# Shaping an antibody interface against early nodulin-like protein 14

A tryptophan sits in a short helix on the phytocyanin domain of Arabidopsis thaliana early nodulin-like protein 14, near a serine-rich loop and several lysines. This surface is the target for an antibody Fv.

Target sequence: NEVTVGGKSGDWKIPPSSSYSFTEWAQKARFKVGDFIVFRYESGKDSVLEVTKEAYNSCNTTNPLANYTDGETKVKLDRSGPFYFISGANGHCEKGQKLSLVVIS

Starting design: VH: QVQLVQSGAEVKKPGSSVKVSCKASGYTFTDYGMNWVRQAPGQGLEYLGIINPLPGLTNYNEKFKGRVTITADKSTSTAYMELSSLRSEDTAVYYCARLSFYDNGSPESRAVWGQGTMVTVSS VL: DVVMTQSPLSLPVTLGQPASISCRSSQSVVDFYGDILLYWFQQRPGQSPRRLIYQVSNRSSGVPDRFSGSGSGTDFTLKISRVEAEDVGVYYCMQSGDDLSTFGQGTKLEIK

In silico complex, binder last:
Amino acid sequence: NEVTVGGKSGDWKIPPSSSYSFTEWAQKARFKVGDFIVFRYESGKDSVLEVTKEAYNSCNTTNPLANYTDGETKVKLDRSGPFYFISGANGHCEKGQKLSLVVIS
Amino acid sequence: QVQLVQSGAEVKKPGSSVKVSCKASGYTFTDYGMNWVRQAPGQGLEYLGIINPLPGLTNYNEKFKGRVTITADKSTSTAYMELSSLRSEDTAVYYCARLSFYDNGSPESRAVWGQGTMVTVSS
Amino acid sequence: DVVMTQSPLSLPVTLGQPASISCRSSQSVVDFYGDILLYWFQQRPGQSPRRLIYQVSNRSSGVPDRFSGSGSGTDFTLKISRVEAEDVGVYYCMQSGDDLSTFGQGTKLEIK
Repeated sequence: NEVTVGGKSGDWKIPPSSSYSFTEWAQKARFKVGDFIVFRYESGKDSVLEVTKEAYNSCNTTNPLANYTDGETKVKLDRSGPFYFISGANGHCEKGQKLSLVVIS
Repeated sequence: QVQLVQSGAEVKKPGSSVKVSCKASGYTFTDYGMNWVRQAPGQGLEYLGIINPLPGLTNYNEKFKGRVTITADKSTSTAYMELSSLRSEDTAVYYCARLSFYDNGSPESRAVWGQGTMVTVSS
Repeated sequence: DVVMTQSPLSLPVTLGQPASISCRSSQSVVDFYGDILLYWFQQRPGQSPRRLIYQVSNRSSGVPDRFSGSGSGTDFTLKISRVEAEDVGVYYCMQSGDDLSTFGQGTKLEIK
């Protein structure tokens, strides 16, 4: 399966409302190993960083596990357990542009 | 286990302020909005407002704008609700709640309420 | 503000019989993603509320299947197919399709 962050109109961006987070939205899906999560954004103005739990909690954009800048990032969820993603754009993670999810076997 | 633990009961005089704390555990505090709801004795639930701890955005019930301030301390995973210029009508149990939109079977997807904090305003 | 109107406000029911609670919103309760964010909560005497139903019709984990939700547009219904003694309490609908959530007035369910 492929799941696009933000649903129908889905853009990877600073959330527009205090009532929403990407993590809460992502709980719609039961992610399984082999699924893909898809981020859409403007290349050159934003990015997707896969990070550790510690970097996720601190919004630390240095030394990510992976750094994607291609504007339509498809990440294969290739193991069970938690995955953590933040925006690499300056200040975006601190403003809520981050996503955690848990993959079930 | 996801838990929300609130500060203890308070007795206040009219015109003063109260600040109720809500300590979250068992989940990533900054990923979810924290809601505040109150219930006057014998009355229904009344929504006060919400904070998204990142980036600290708030939205308040218009009835309480100017009197309610909701804040969050990310380092201690604690949300606070402060209500000023207290009146006898503000006597109520105050709840914090994580009102998750979906239930996918994981502990992180479940709605969780604090135990409630009784605030009594009397002269 | 979205106004949520419940009926009835008081609901005495004979044990083992069905119960039905209506909730009407003053406007659409659809969120940014197109989902209908309409919830039902149960508050037993002396307890904090707990969520029964999310997104109109989905039961939360651990909620018995005698509880069901339905509806569309602005009209929503909670049904209990066979009321049990443990179902005594107050039931609230809530919307979160706007930035600010709002509750209905509550329906007090009692065994007569």

All structures and binding outcomes here come from computed models of the complex rather than from measurements. Numbering runs sequentially along each chain, without an antibody numbering scheme, and binder residues are marked VH or VL. Each mutant is made from, and compared with, the baseline, the best design so far.

## VH P55→I + VL Y33→F

As for VH P55→I + VL Y33→F, the binder is predicted to end up binding better. VH I55 rests against target K95, as the proline did. VL F33, lacking the hydroxyl, keeps target G6 and W25 but leaves Y20. A plain ring may suit this tryptophan patch, although the pair does not separate the contributions. Both edits enter the baseline.

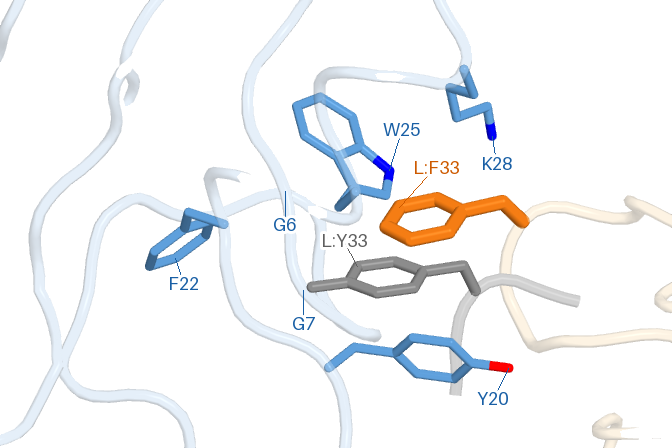
VL Y33→F near target G6, Y20 and W25, with the old side chain gray, the new one orange and target residues blue. Throughout, dashed lines are the polar contacts of just the one model drawn; a bond that most other predictions lack is treated as absent in the text.

## VL D99→I

Should the binder carry VL D99→I, its predicted affinity falls sharply. The CDR-L3 aspartate hydrogen-bonds to target S19, whereas the mutant cannot be placed reliably. A hydrocarbon side chain probably makes a poor neighbour for the serine loop.

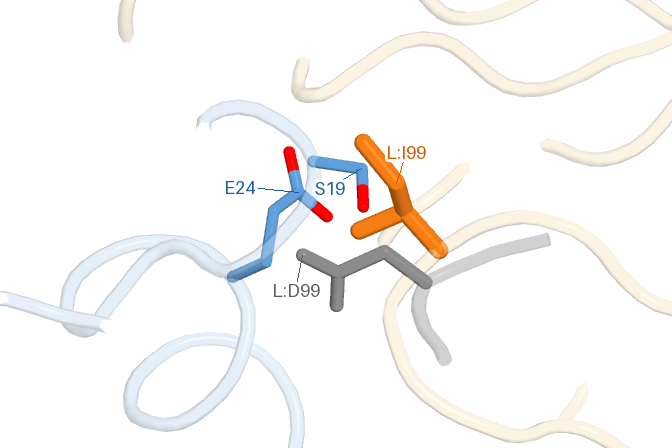
VL D99→I near target S19 and E24, with the old binder laid onto the new pose.

## VH Y102→N + VH E108→K

With VH Y102→N + VH E108→K in place, modelled binding is worse than the baseline's. In CDR-H3, the tyrosine lies across target E24, W25, Q27 and K28, while the glutamate's backbone bonds to Q27. The mutant's pose is uncertain, and either the lost ring or the charge reversal could be responsible.

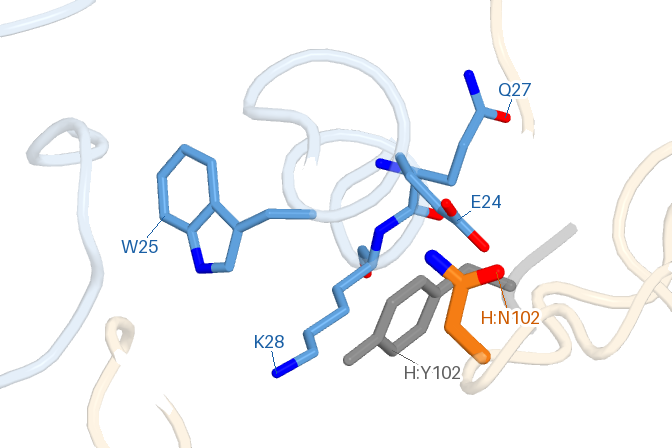
VH Y102→N beside target E24, W25, Q27 and K28.

## VL F32→W + VL D35→W

As I read the prediction, VL F32→W + VL D35→W is a loss for binding. VL F32 has no steady contact at this stage, but VL D35 forms a salt bridge with target K28. No dependable pose emerges. Removing that charge pair, or crowding CDR-L1 with two indoles, may explain the loss.

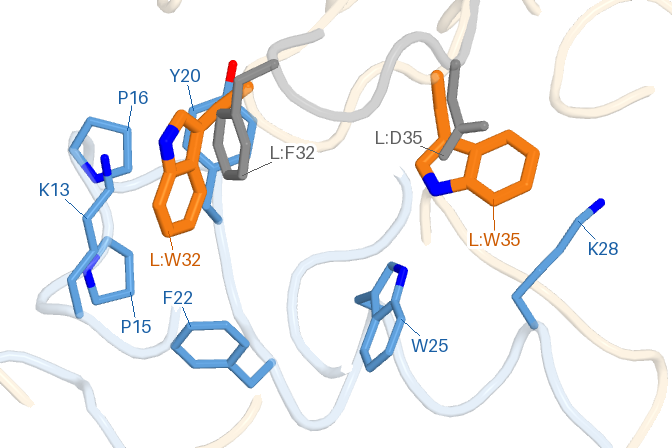
VL F32→W + VL D35→W near target P15, Y20 and K28, with the old binder laid onto the new pose.

## VH N104→E + VH S109→T

Should VH N104→E + VH S109→T be adopted, the target is expected to be held more weakly. Both original residues touch target Q27, and the asparagine also reaches R30. The larger replacements might fit poorly there, but the model is too uncertain to show their contacts.

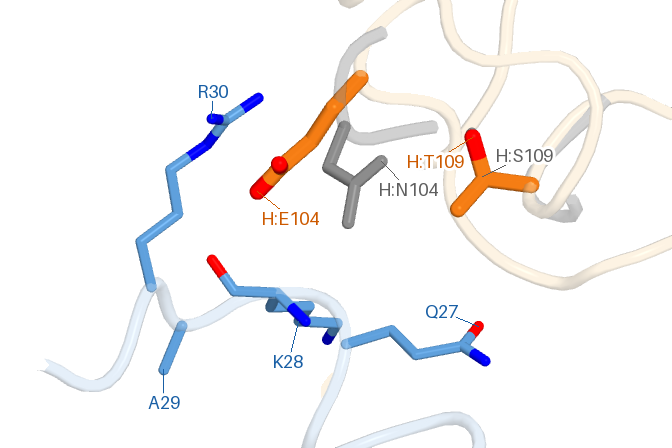
VH N104→E + VH S109→T near target Q27 and R30, with the old binder laid onto the new pose.

## VH Y32→F + VH L54→D

As for VH Y32→F + VH L54→D, predicted binding ends up far better. In CDR-H2, the leucine lay against target E94 and K95. The aspartate instead hydrogen-bonds to target Y56 and forms a salt bridge with K98, plausibly a better match for this polar patch. VH F32 stays against target E24 and Q27 but loses T23 and the hydrogen bond to Q27.

Elsewhere, VH T58 and N59 gain bonds to the serine loop, while VH D31 releases target S21 and Y56. Both edits are carried forward.

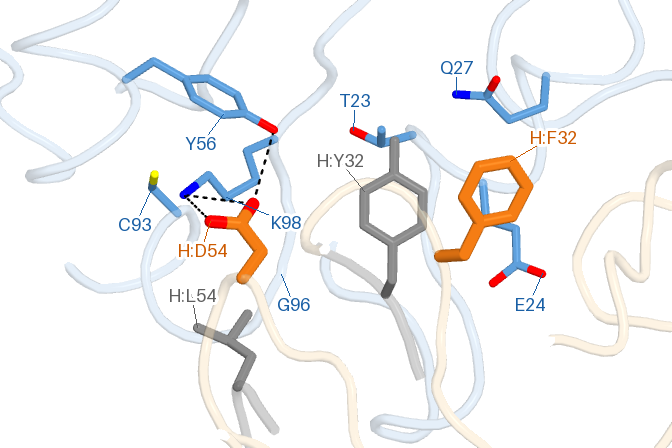
VH Y32→F + VH L54→D among target E24, Q27, Y56 and K98.

## VH N104→D

Should the binder carry VH N104→D, its computed affinity drops steeply. The asparagine amide can donate a hydrogen bond to the backbone of target Q27, which a carboxylate cannot. The aspartate gains a salt bridge with target R30, yet CDR-H2 loses bonds to target Y56 and S18. The new charge pair apparently fails to repay these losses.

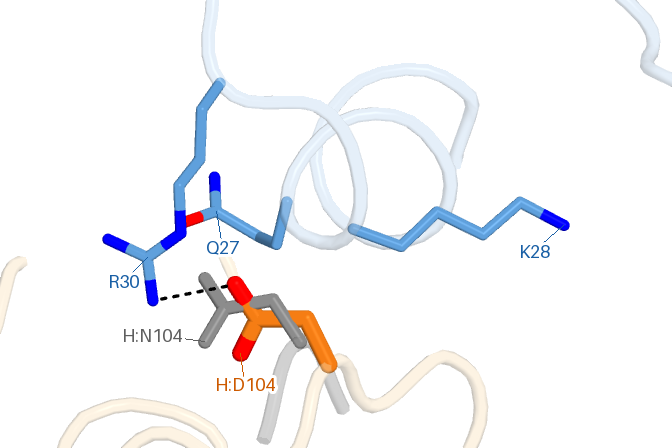
VH N104→D beside target Q27, K28 and R30.

## VH T58→A

With VH T58→A in place, the target is predicted to be engaged better than by the baseline. The threonine's backbone bonded to target S18; alanine only grazes it, and VH N59 loses its own bond there. These contacts do not explain the gain. The edit joins the baseline.

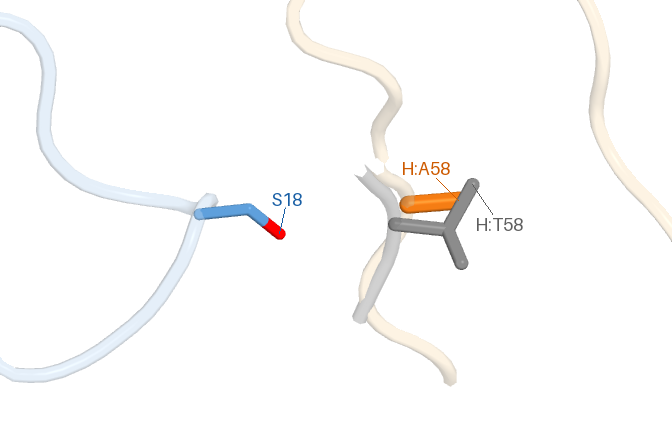
VH T58→A beside target S18.

## VL F33→Y

On my reading of the model, the reversion VL F33→Y is a loss for binding. Phenylalanine now contacts target G6, Y20, S21, F22 and W25. Tyrosine adds a hydrogen bond to the F22 backbone but gives up Y20 and S21. Tested alone, this position seems to value packing above the extra bond.

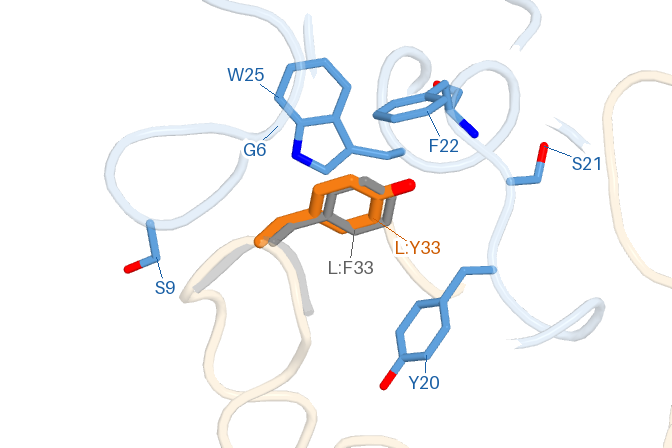
VL F33→Y among target G6, Y20, S21, F22 and W25.

## VH D31→S + VH I50→H

Should VH D31→S + VH I50→H be adopted, the target is expected to be held about equally tightly. Serine only brushes target T23, where aspartate rested. Histidine keeps the isoleucine's contact with target S19 and adds a hydrogen bond, while VH F101 loses one to target E24. The changes may offset each other, and the baseline stands.

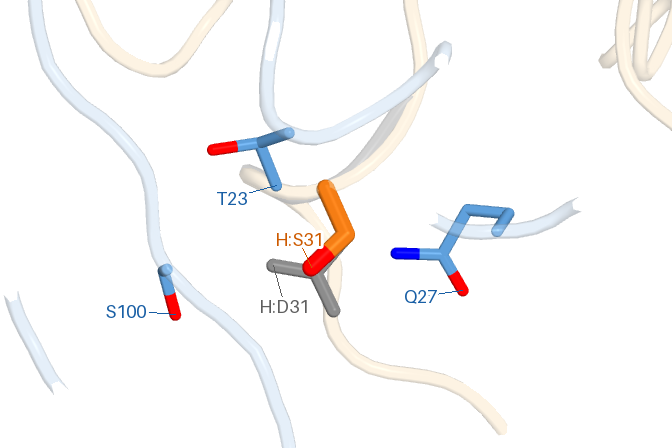
VH D31→S near target T23, Q27 and S100.

## VL F32→I

As for VL F32→I, the modelled binder ends up binding worse. In this baseline, the ring nestles among target K13, P15, P16, Y20 and F22, and its backbone bonds to S9. Isoleucine retains only P16 and Y20, suggesting that a smaller, branched side chain cannot cover this proline and aromatic surface.

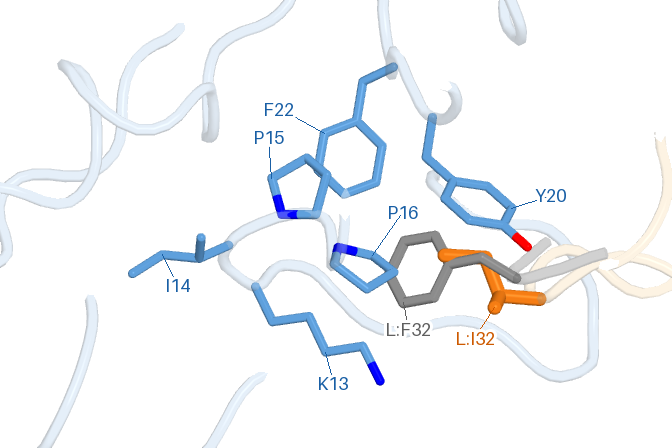
VL F32→I among target K13, P15, P16, Y20 and F22.

## VH D54→L + VH N104→P

Should the binder carry VH D54→L + VH N104→P, its predicted affinity falls a long way. Leucine forfeits the bonds to target Y56 and K98 and merely skims the patch. Proline exchanges the asparagine's contacts with target Q27 and K28 for a backbone bond to R30. Either edit could contribute.

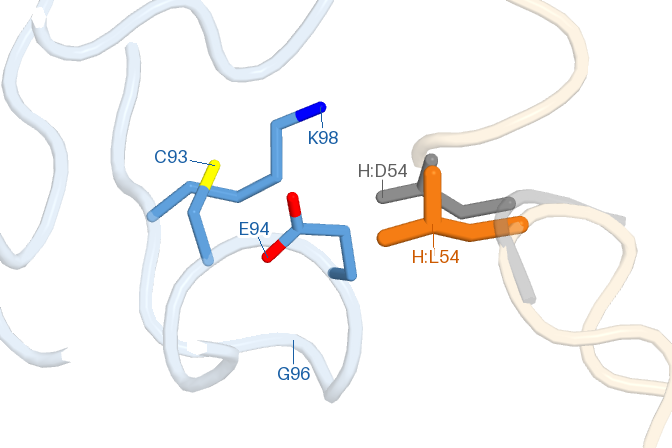
VH D54→L near target C93, E94, G96 and K98, with the old binder laid onto the new pose.

## VH D54→S + VL S96→A

With VH D54→S + VL S96→A in place, computed binding roughly matches the baseline's. Serine loses target Y56 and replaces the salt bridge to K98 with a hydrogen bond. VL position 96 has no lasting contact either way, and VL F33 gains a backbone bond to target S9. A small polar partner for K98 may therefore suffice without a charge. Neither edit is kept.

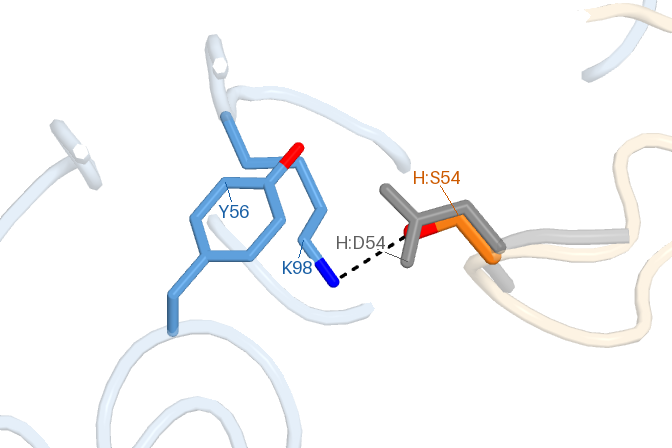
VH D54→S beside target Y56 and K98.

## VH Y102→K

I read VH Y102→K as a predicted loss for binding. Lysine gives up the ring's contacts with target E24 and W25 and the backbone bond to K28. It lies along Q27 and K28, with its positive charge near R30. Together with the earlier asparagine mutant, this suggests that the ring matters, with repulsion perhaps adding to the cost here.

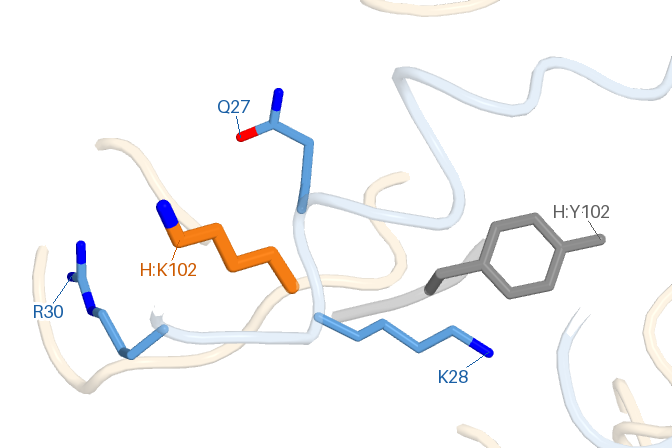
VH Y102→K near target Q27, K28 and R30, with the old binder laid onto the new pose.

## VH N59→S + VH G105→Y

Should VH N59→S + VH G105→Y be adopted, the target is expected to be held slightly more weakly. Serine bonds to target S18 in place of S19. Tyrosine reaches target K28, where glycine had no steady contact, but VH Y102 loses K28 and VH N104 loses its bond to Q27. The new ring may simply displace existing contacts.

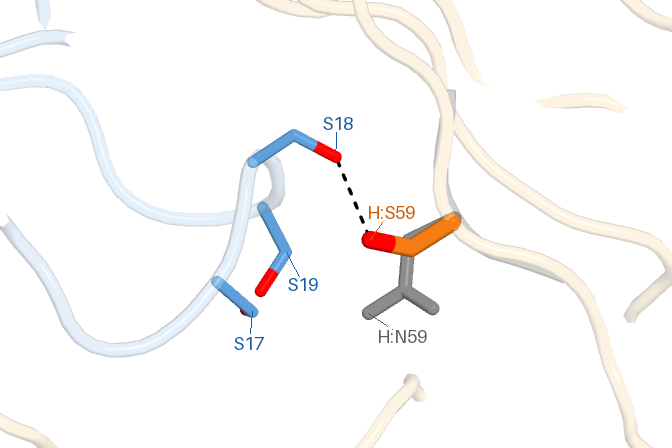
VH N59→S beside target S17, S18 and S19.

## VH D54→L + VH G56→D

As for VH D54→L + VH G56→D, predicted binding ends up far worse. Leucine again loses the bonds to target Y56 and K98. VH D56, like the glycine, finds no steady partner, so the nearby charge offers no substitute. Leucine is the likely common cause of this and the earlier large loss, although it is never tested alone.

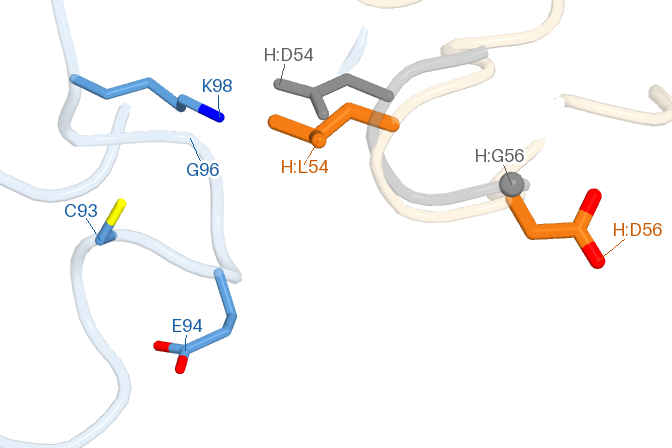
VH D54→L + VH G56→D near target E94, G96 and K98, with the old binder laid onto the new pose.

## VH N59→H

Should the binder carry VH N59→H, its predicted affinity holds about steady. Histidine leans on target S19 instead of hydrogen-bonding to it, and VH L57 gains contact with S18. That bond appears replaceable, and the baseline is unchanged.

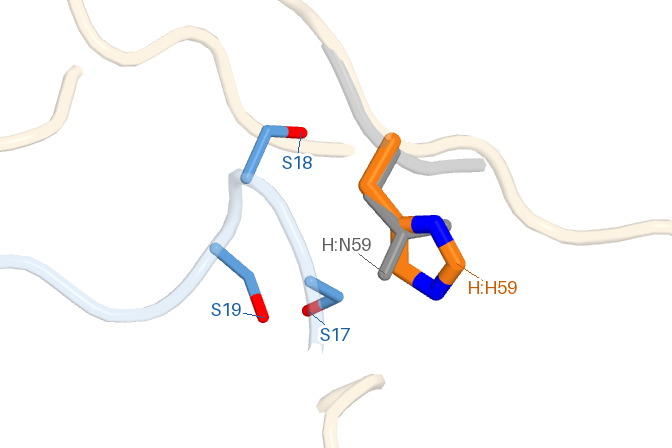
VH N59→H beside target S17, S18 and S19.

## What this target wants from a binder

The best design carries VH Y32→F + VH L54→D + VH P55→I + VH T58→A + VL Y33→F. Its interface is modelled confidently, and it is predicted to bind far better than the start.

Final design: VH: QVQLVQSGAEVKKPGSSVKVSCKASGYTFTDFGMNWVRQAPGQGLEYLGIINPDIGLANYNEKFKGRVTITADKSTSTAYMELSSLRSEDTAVYYCARLSFYDNGSPESRAVWGQGTMVTVSS VL: DVVMTQSPLSLPVTLGQPASISCRSSQSVVDFFGDILLYWFQQRPGQSPRRLIYQVSNRSSGVPDRFSGSGSGTDFTLKISRVEAEDVGVYYCMQSGDDLSTFGQGTKLEIK

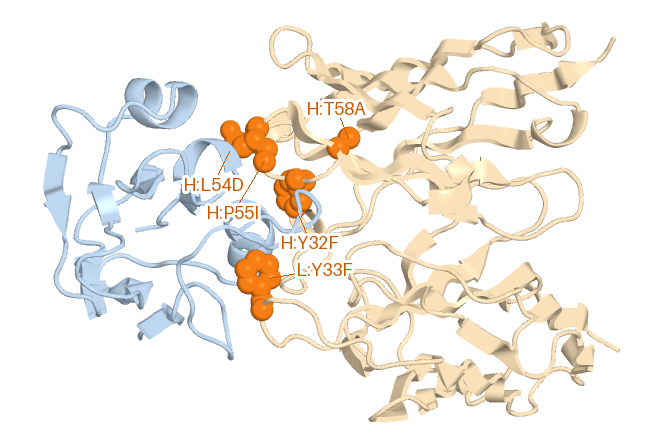
The final complex, with the target pale blue, the binder pale orange and side chains that differ from the start as orange spheres.

The predictions favor aromatic rings at VL F32, against the target's prolines, and at VL F33 and VH Y102, against target W25. Around these they favor polar partners: aspartate, or possibly serine, at VH 54 for target K98, asparagine at VH 104 for the Q27 backbone, and aspartate at VL 99 for the serine loop. VL D35, opposite target K28, also looks worth keeping. Alanine is preferred to threonine at VH 58 for unclear reasons, while VH 31, 50 and 59 tolerate some change.

The predictions disfavor leucine at VH 54, isoleucine at VL 32 or 99, a ring hydroxyl at VL 33, an acid at VH 104 and loss of the ring at VH 102. They also caution against adding a hydrogen bond or salt bridge at the expense of contacts already in place.